Scientist: The target is a bacterial enzyme resembling RimI, the acetylase of ribosomal protein S18, and the binder is a nanobody.

The target sequence: MIRPYKPADKEILLKIFNLNIPIFFDKNEIEDFEKYLDQNAQTYLTVEVDNTIVGGTGYYINEKDASGRITWIFFDPSYSGKGLGKQSVEHCLKILSKDKRVEKLIVITSQLTYKFFEKFYFNIHRIEKNYWGGGGGGGGGGGLDLYEMEMSNEEKSAADNHNSVPLINL

The starting binder: EVQLVESGGGLVQPGGSLRLSCAASGFTISSYAVSWVRQAPGKGLEWIGRIIPGGRIYYNPSLKSLVTISRDNSKNTLYLQMNSLRAEDTATYYCAREYSPYWPGFYWGQGTTVTVSS

Backbone model:
Amino acid sequence: MIRPYKPADKEILLKIFNLNIPIFFDKNEIEDFEKYLDQNAQTYLTVEVDNTIVGGTGYYINEKDASGRITWIFFDPSYSGKGLGKQSVEHCLKILSKDKRVEKLIVITSQLTYKFFEKFYFNIHRIEKNYWGGGGGGGGGGGLDLYEMEMSNEEKSAADNHNSVPLINL
Amino acid sequence: EVQLVESGGGLVQPGGSLRLSCAASGFTISSYAVSWVRQAPGKGLEWIGRIIPGGRIYYNPSLKSLVTISRDNSKNTLYLQMNSLRAEDTATYYCAREYSPYWPGFYWGQGTTVTVSS
Repeated sequence: MIRPYKPADKEILLKIFNLNIPIFFDKNEIEDFEKYLDQNAQTYLTVEVDNTIVGGTGYYINEKDASGRITWIFFDPSYSGKGLGKQSVEHCLKILSKDKRVEKLIVITSQLTYKFFEKFYFNIHRIEKNYWGGGGGGGGGGGLDLYEMEMSNEEKSAADNHNSVPLINL
Repeated sequence: EVQLVESGGGLVQPGGSLRLSCAASGFTISSYAVSWVRQAPGKGLEWIGRIIPGGRIYYNPSLKSLVTISRDNSKNTLYLQMNSLRAEDTATYYCAREYSPYWPGFYWGQGTTVTVSS
């Protein structure tokens, strides 16, 4: 079941978020997620299985760049393989597709999960290698890369060949 | 409260060098992407360069031979070293912190003015 977030859910969601560190999120992101829940949770959604909170997903509309964003999607790892990610993305896409302010869809993910979003027709817009640091030096495992993915018309995939930076939206 | 305070601006002769500082408070400088941006009189914003939490630095290709960005985490400060300054480098220089990868937007400093003149 996907339902609106309530402040009473915060502690449980933060606990589940921590289960996804360091594999799916960098440790420094927990403060950003907590701030999001405190300030912008109007569109955050709690995901339940059998009356148990198992994760969450949210969406956000940024009117400055006319983007709809799927954000803070994560689940208790013990609930993997149950289609929760697919259901959550489909739910958010249904909402965002109906909003007239939304001209493009964006998700931020990592090298581990970007192919999941490709199934929903998101394409890689830019990659920032080892964005949060923590990539030790062994060359194999490092920290998380930032993958910004966009669902846009095929004529606007030009960013594939450019090292775009966030400041172009000033 | 997130704050960014630029300093080190002033009058400098053509060919000179200057180092600008961006002192951060209310956040750890190494936890967010932070940029240097400038605005010449009567012109739009021009991006100079950006450092991400992991330490990688990106430069505007037009400026990369003239500038060096560095970060001192122990002082919570970002620097912009500028060399071989020209009259067209006269501008107000800002540092700007991205909210996060998930939230587009910036916290801006108030800027420091650099004047390159004889």

Where does the binder sit?

Colleague: Across a target surface that includes helical residues Glu29, Asp32 and Tyr36, strand residues Tyr60 and Glu128, and loop residues Trp72 and Tyr131. All structures and outcomes here are computed, not measured. Numbering runs sequentially along each chain, with no antibody scheme.

Scientist: The starting binder is the current lead. Is glutamate in place of its Pro104 worth it?

Colleague: Probably not; binding is predicted to fall sharply. This CDR3 proline rests against target Asn62 and Arg69, and the variant has no reliable placement. The ring may help hold the loop's shape.

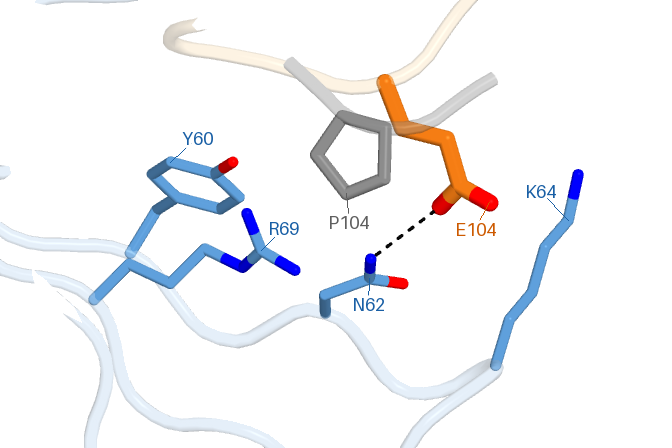
Glutamate in place of binder Pro104, with the old side chain gray, the new one orange, and target residues, including Asn62 and Arg69, blue. The close-ups each come from a single predicted structure, whose polar contacts are dashed; the text follows the consensus of the predictions, so the two can differ.

Scientist: Does lysine in place of Ile52 damage the interface?

Colleague: Yes, binding is expected to suffer badly. Ile52, in CDR2, lies against target Tyr131. With lysine no convincing complex emerges, perhaps because a charge suits that aromatic contact poorly.

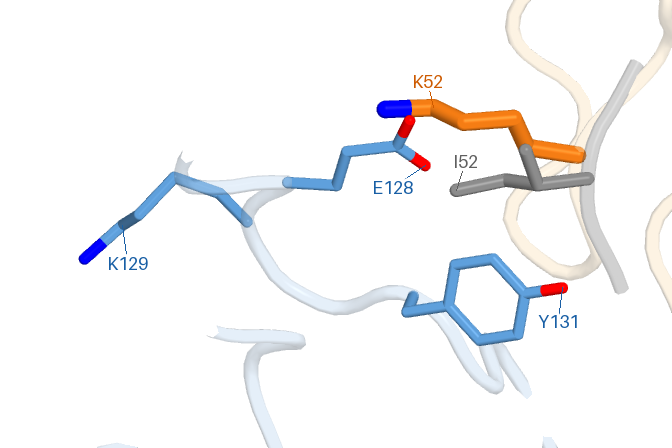
Lysine in place of binder Ile52, with target Glu128, Lys129 and Tyr131.

Scientist: Is binding unchanged with tyrosines in place of Ile52 and Pro53, lysine in place of Tyr58 and leucine in place of Tyr102?

Colleague: No, predicted binding drops steeply. The round alters two CDR2 contacts with target Tyr131 and removes CDR3 Tyr102's hydrogen bond to target Glu29, which leucine's side chain cannot make. The new arrangement is uncertain, and no single change can be blamed.

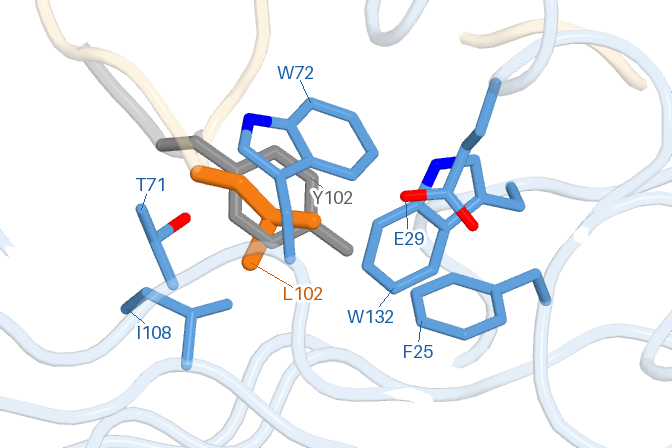
Leucine in place of binder Tyr102, with target Glu29, Trp72 and Ile108.

Scientist: Would proline in place of Ala33 pay off?

Colleague: Probably not; a large loss is predicted. This CDR1 alanine only grazes target Tyr131, so its contacts don't explain why the variant lacks a dependable pose. Proline might distort the backbone.

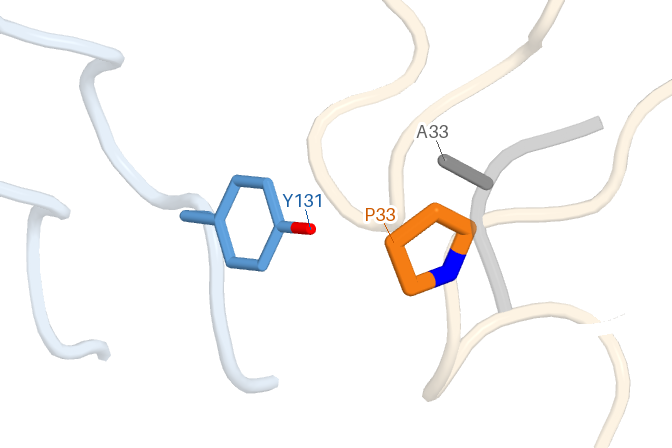
Proline in place of binder Ala33, with target Tyr131.

Scientist: Can you tell me whether histidine in place of Gly54 does harm?

Colleague: No harm is predicted; binding likely holds. This CDR2 position keeps its backbone hydrogen bond with target Tyr131. Histidine adds a hydrogen bond to target Asn130 and touches it and Gly133, without evident benefit, so glycine stays.

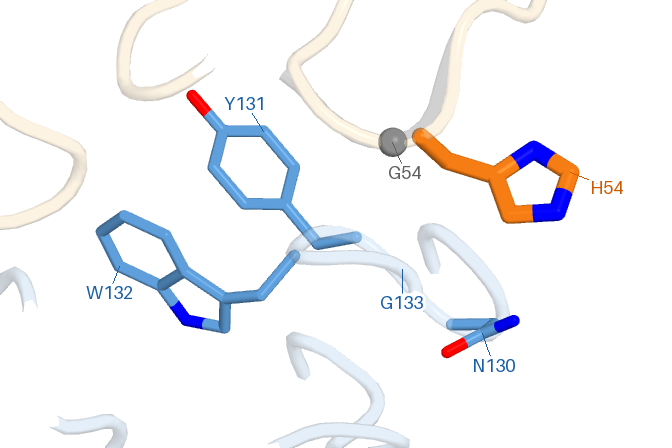
Histidine in place of binder Gly54, with target Asn130, Tyr131 and Gly133.

Scientist: Take asparagine in place of Tyr32, histidine in place of Ala33, tyrosine in place of Arg50 and arginine in place of Pro53. Does binding stay level?

Colleague: No, it is computed to fall a long way. In the current lead, CDR1 Tyr32 hydrogen-bonds to target Asp32, and CDR2 Arg50 forms a salt bridge with target Glu128. Disturbing those could matter, as could crowding near target Tyr131, but the variant can't be placed with confidence.

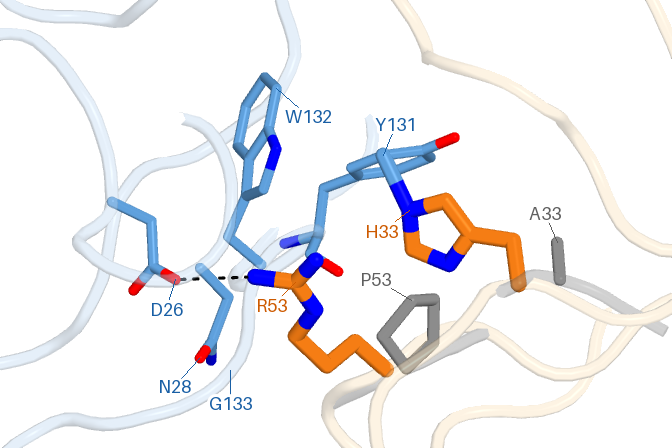
Arginine in place of binder Pro53 and histidine in place of Ala33, with target Asn28, Tyr131 and Trp132.

Scientist: What about aspartate in place of Ser31, leucine in place of Ile52, asparagine in place of Arg56 and phenylalanine in place of Trp103? Worth it?

Colleague: Probably not; weaker binding is predicted. Ser31 and Arg56 make little contact, but Ile52 meets target Tyr131, and CDR3 Trp103 lies against target Tyr36, Asn40 and Tyr60. With the changes bundled and no trustworthy pose, the cause stays open.

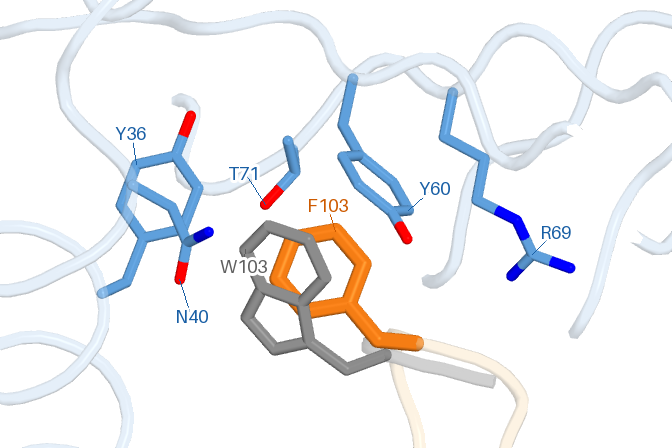
Phenylalanine in place of binder Trp103, laid onto the earlier design's pose, with target Tyr36, Asn40 and Tyr60.

Scientist: Do tryptophan in place of Pro53 and tyrosine in place of Trp103 hurt the interface?

Colleague: Yes, predicted binding suffers. One adds bulk beside target Tyr131, and the other puts a smaller, hydroxyl-bearing ring by target Tyr36. Either might fit poorly, though their new contacts are unresolved.

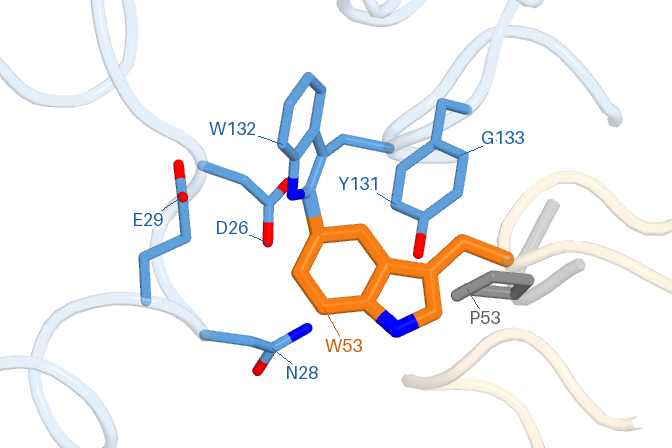
Tryptophan in place of binder Pro53, with target Asn28, Tyr131 and Trp132.

Scientist: Do arginine in place of Pro53 and asparagine in place of Arg56 leave binding unchanged?

Colleague: Yes, about unchanged in the prediction. Arg53 still meets target Tyr131, reaches Trp132 and forms a salt bridge with target Asp32. Asn56 hydrogen-bonds to the backbone of target Lys129, which Arg56 only brushed. Proline seems replaceable here, but neither change is kept.

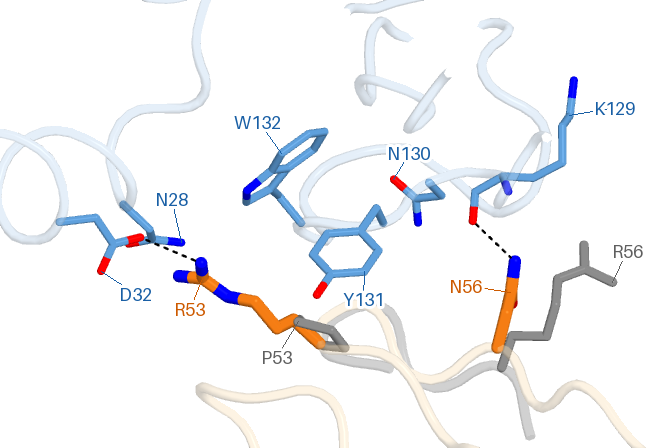
Arginine in place of binder Pro53 and asparagine in place of Arg56, with target Asp32, Lys129 and Tyr131.

Scientist: Is asparagine in place of Tyr58 worthwhile?

Colleague: Not for binding; no real difference is expected. This CDR2 tyrosine only skims target Glu128 and asparagine finds no steady partner, so there seems little to lose. The starting binder remains the current lead.

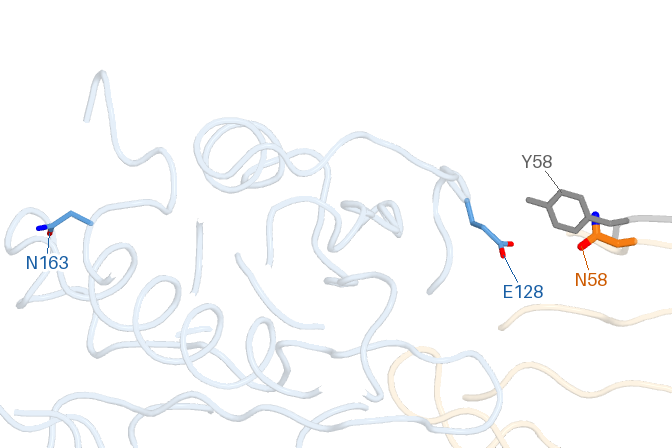
Asparagine in place of binder Tyr58, with target Glu128 and Asn163.

Scientist: Would histidine in place of Tyr102 damage the interface?

Colleague: No, it is predicted to benefit binding, and this becomes the current lead. Histidine keeps the hydrogen bond to target Glu29 and the packing against target Trp72 and Ile108, but no longer presses on Glu29. A smaller polar ring may supply that bond with less crowding.

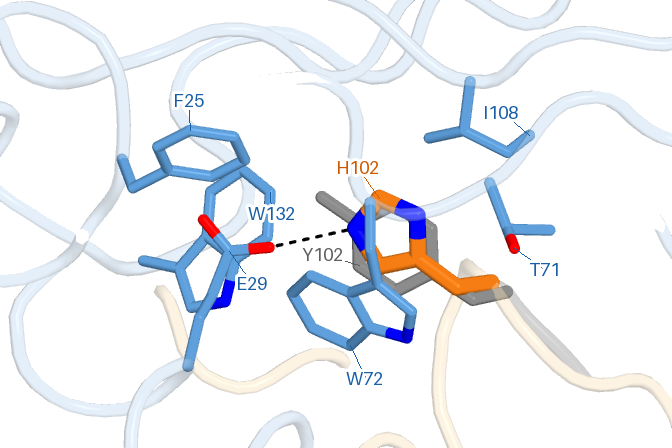
Histidine in place of binder Tyr102, with target Glu29, Trp72 and Ile108.

Scientist: Is binding the same with valine in place of Ala33, leucine in place of Ile52, serine in place of Gly54 and tyrosine in place of His102?

Colleague: No, modelled binding falls heavily, and no clear pose remains. The first three all border target Tyr131, while the fourth undoes the previous round. Since the starting binder sits on the target with Tyr102, the changes around Tyr131 probably contribute.

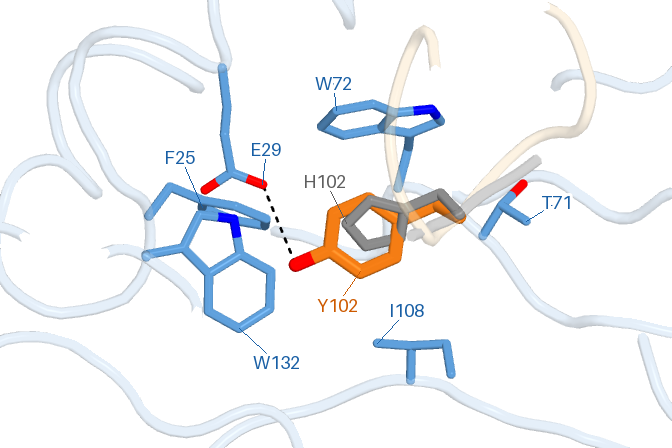
Tyrosine in place of binder His102, with target Glu29, Trp72 and Ile108.

Scientist: I'm thinking about aspartate in place of Ser100. Worth it?

Colleague: Probably not; binding is predicted to be much weaker. This CDR3 serine lightly touches target Asp32. The variant's placement is unreliable, but repulsion between neighboring carboxylates is a plausible cause.

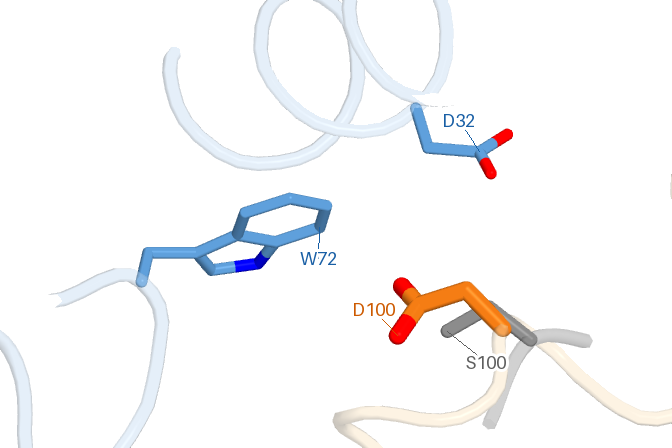
Aspartate in place of binder Ser100, with target Asp32 and Trp72.

Scientist: Does aspartate in place of Tyr107 do damage?

Colleague: Yes, binding is expected to weaken. Neither residue at this CDR3 position contacts the target steadily, so the effect looks indirect. The hydrogen bond to target Asp32 passes from binder Tyr32 to Ser100, Tyr32 meets target Glu31, and Pro104 loses touch with target Asn62.

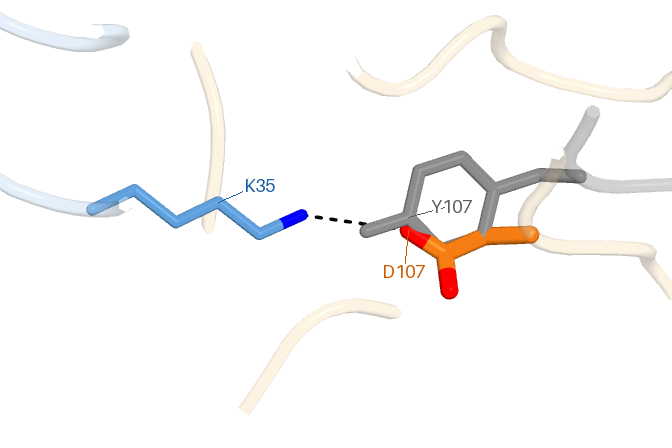
Aspartate in place of binder Tyr107, with target Lys35.

Scientist: Does arginine in place of Glu98 leave binding as it is?

Colleague: No, predicted binding goes down. This CDR3 glutamate hardly reaches target Tyr131. Arginine gains a salt bridge with target Glu128 but also approaches target Arg126, and that repulsion may outweigh the gain.

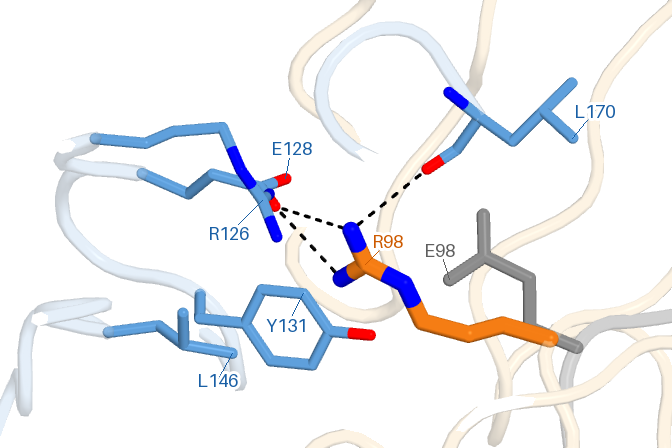
Arginine in place of binder Glu98, with target Arg126, Glu128 and Tyr131.

Scientist: Are histidine in place of Tyr32 and aspartate in place of Tyr59 worth having?

Colleague: Probably, yes. A gain is predicted, and both join His102 in the current lead. Like the tyrosine, His32 touches and hydrogen-bonds to target Asp32, while CDR2 position 59 has no steady contact before or after. In CDR3, Ser100 settles against target Asp32, Pro101 meets target Trp132, and His102 gains a backbone hydrogen bond to target Thr71, though Trp103 leaves target Tyr60. That reseating may help, but neither change can be credited alone.

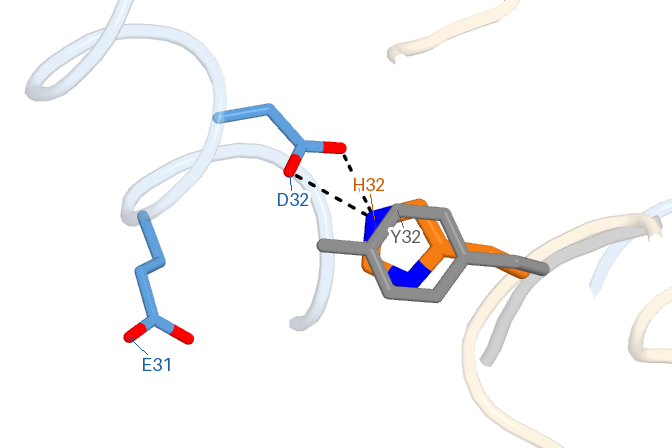
Histidine in place of binder Tyr32, with target Glu31 and Asp32.

Scientist: Would the interface suffer from leucines in place of Ser35 and Ile52, with phenylalanines in place of Tyr99 and Trp103?

Colleague: No, binding is predicted to improve, and all four are kept. Where Tyr99 only grazed target Asp32, Phe99 lies along target Asp32, Lys35 and Tyr36. Phe103 keeps target Tyr36 and Asn40, trading Lys35 for Tyr60 and Trp72. Leu52 touches target Glu128 as well as Tyr131, and Leu35 in CDR1, like the serine, just brushes target Ile168.

The salt bridge to target Glu128 passes from binder Arg50 to Arg56, Arg97 pairs with target Asp32, and His102 loses backbone hydrogen bonds to target Tyr60 and Thr71. The phenyl rings may fit this aromatic patch better, though nothing isolates them. Leu52 and Phe103 also appear together in an earlier losing round, so their context seems to matter.

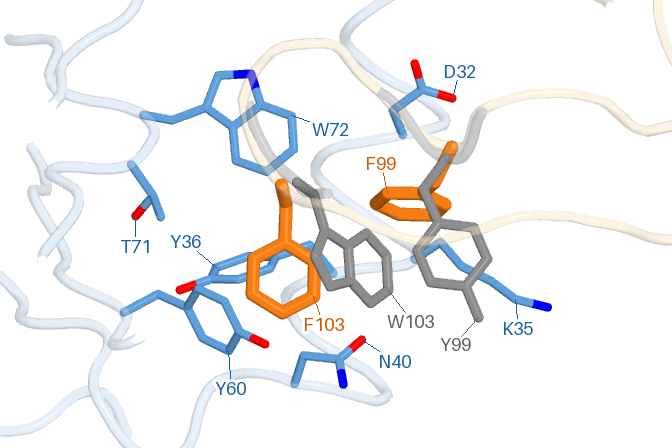
Phenylalanines in place of binder Trp103 and Tyr99, with target Asp32, Lys35, Tyr36, Tyr60 and Trp72.

Scientist: Which design comes out best overall?

Colleague: That one, with predicted binding far better than at the start and a confidently modelled interface. It carries His32, Leu35, Leu52, Asp59, Phe99, His102 and Phe103.

Its sequence: EVQLVESGGGLVQPGGSLRLSCAASGFTISSHAVLWVRQAPGKGLEWIGRILPGGRIYDNPSLKSLVTISRDNSKNTLYLQMNSLRAEDTATYYCAREFSPHFPGFYWGQGTTVTVSS

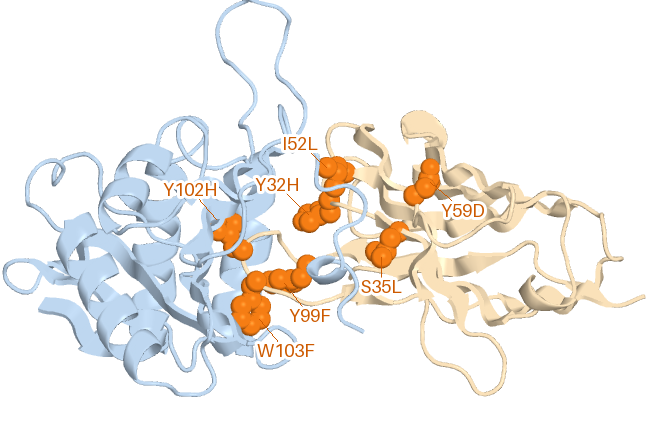
The final complex, with the target pale blue, the binder pale orange, and side chains that differ from the start as orange spheres.

Scientist: So what does this target want from a binder?

Colleague: The predictions favor a CDR3 rich in compact rings. The clearest case is histidine at 102, bonding to target Glu29 while resting on Trp72 and Ile108. Phenylalanines at 99 and 103, supported only as part of a group, cover the patch around target Tyr36, and prolines at 101 and 104 meet target Tyr131 and Tyr60 respectively.

In CDR2, they favor an aliphatic side chain at 52 and a backbone hydrogen bond from 54, both to target Tyr131. The target's Asp32 and Glu128 take hydrogen-bond donors or positive partners, here binder His32, Arg97, Arg56 and Tyr58. Hydrophobic framework residues Val37, Leu45, Trp47 and Trp108 cover the target's tail at Ile168 and Leu170.

They disfavor acidic side chains at binder positions 100, 104 and 107, lysine at 52, proline at 33 and arginine at 98. An added hydrogen bond or salt bridge does not by itself raise predicted binding, so check what charge and shape surround it.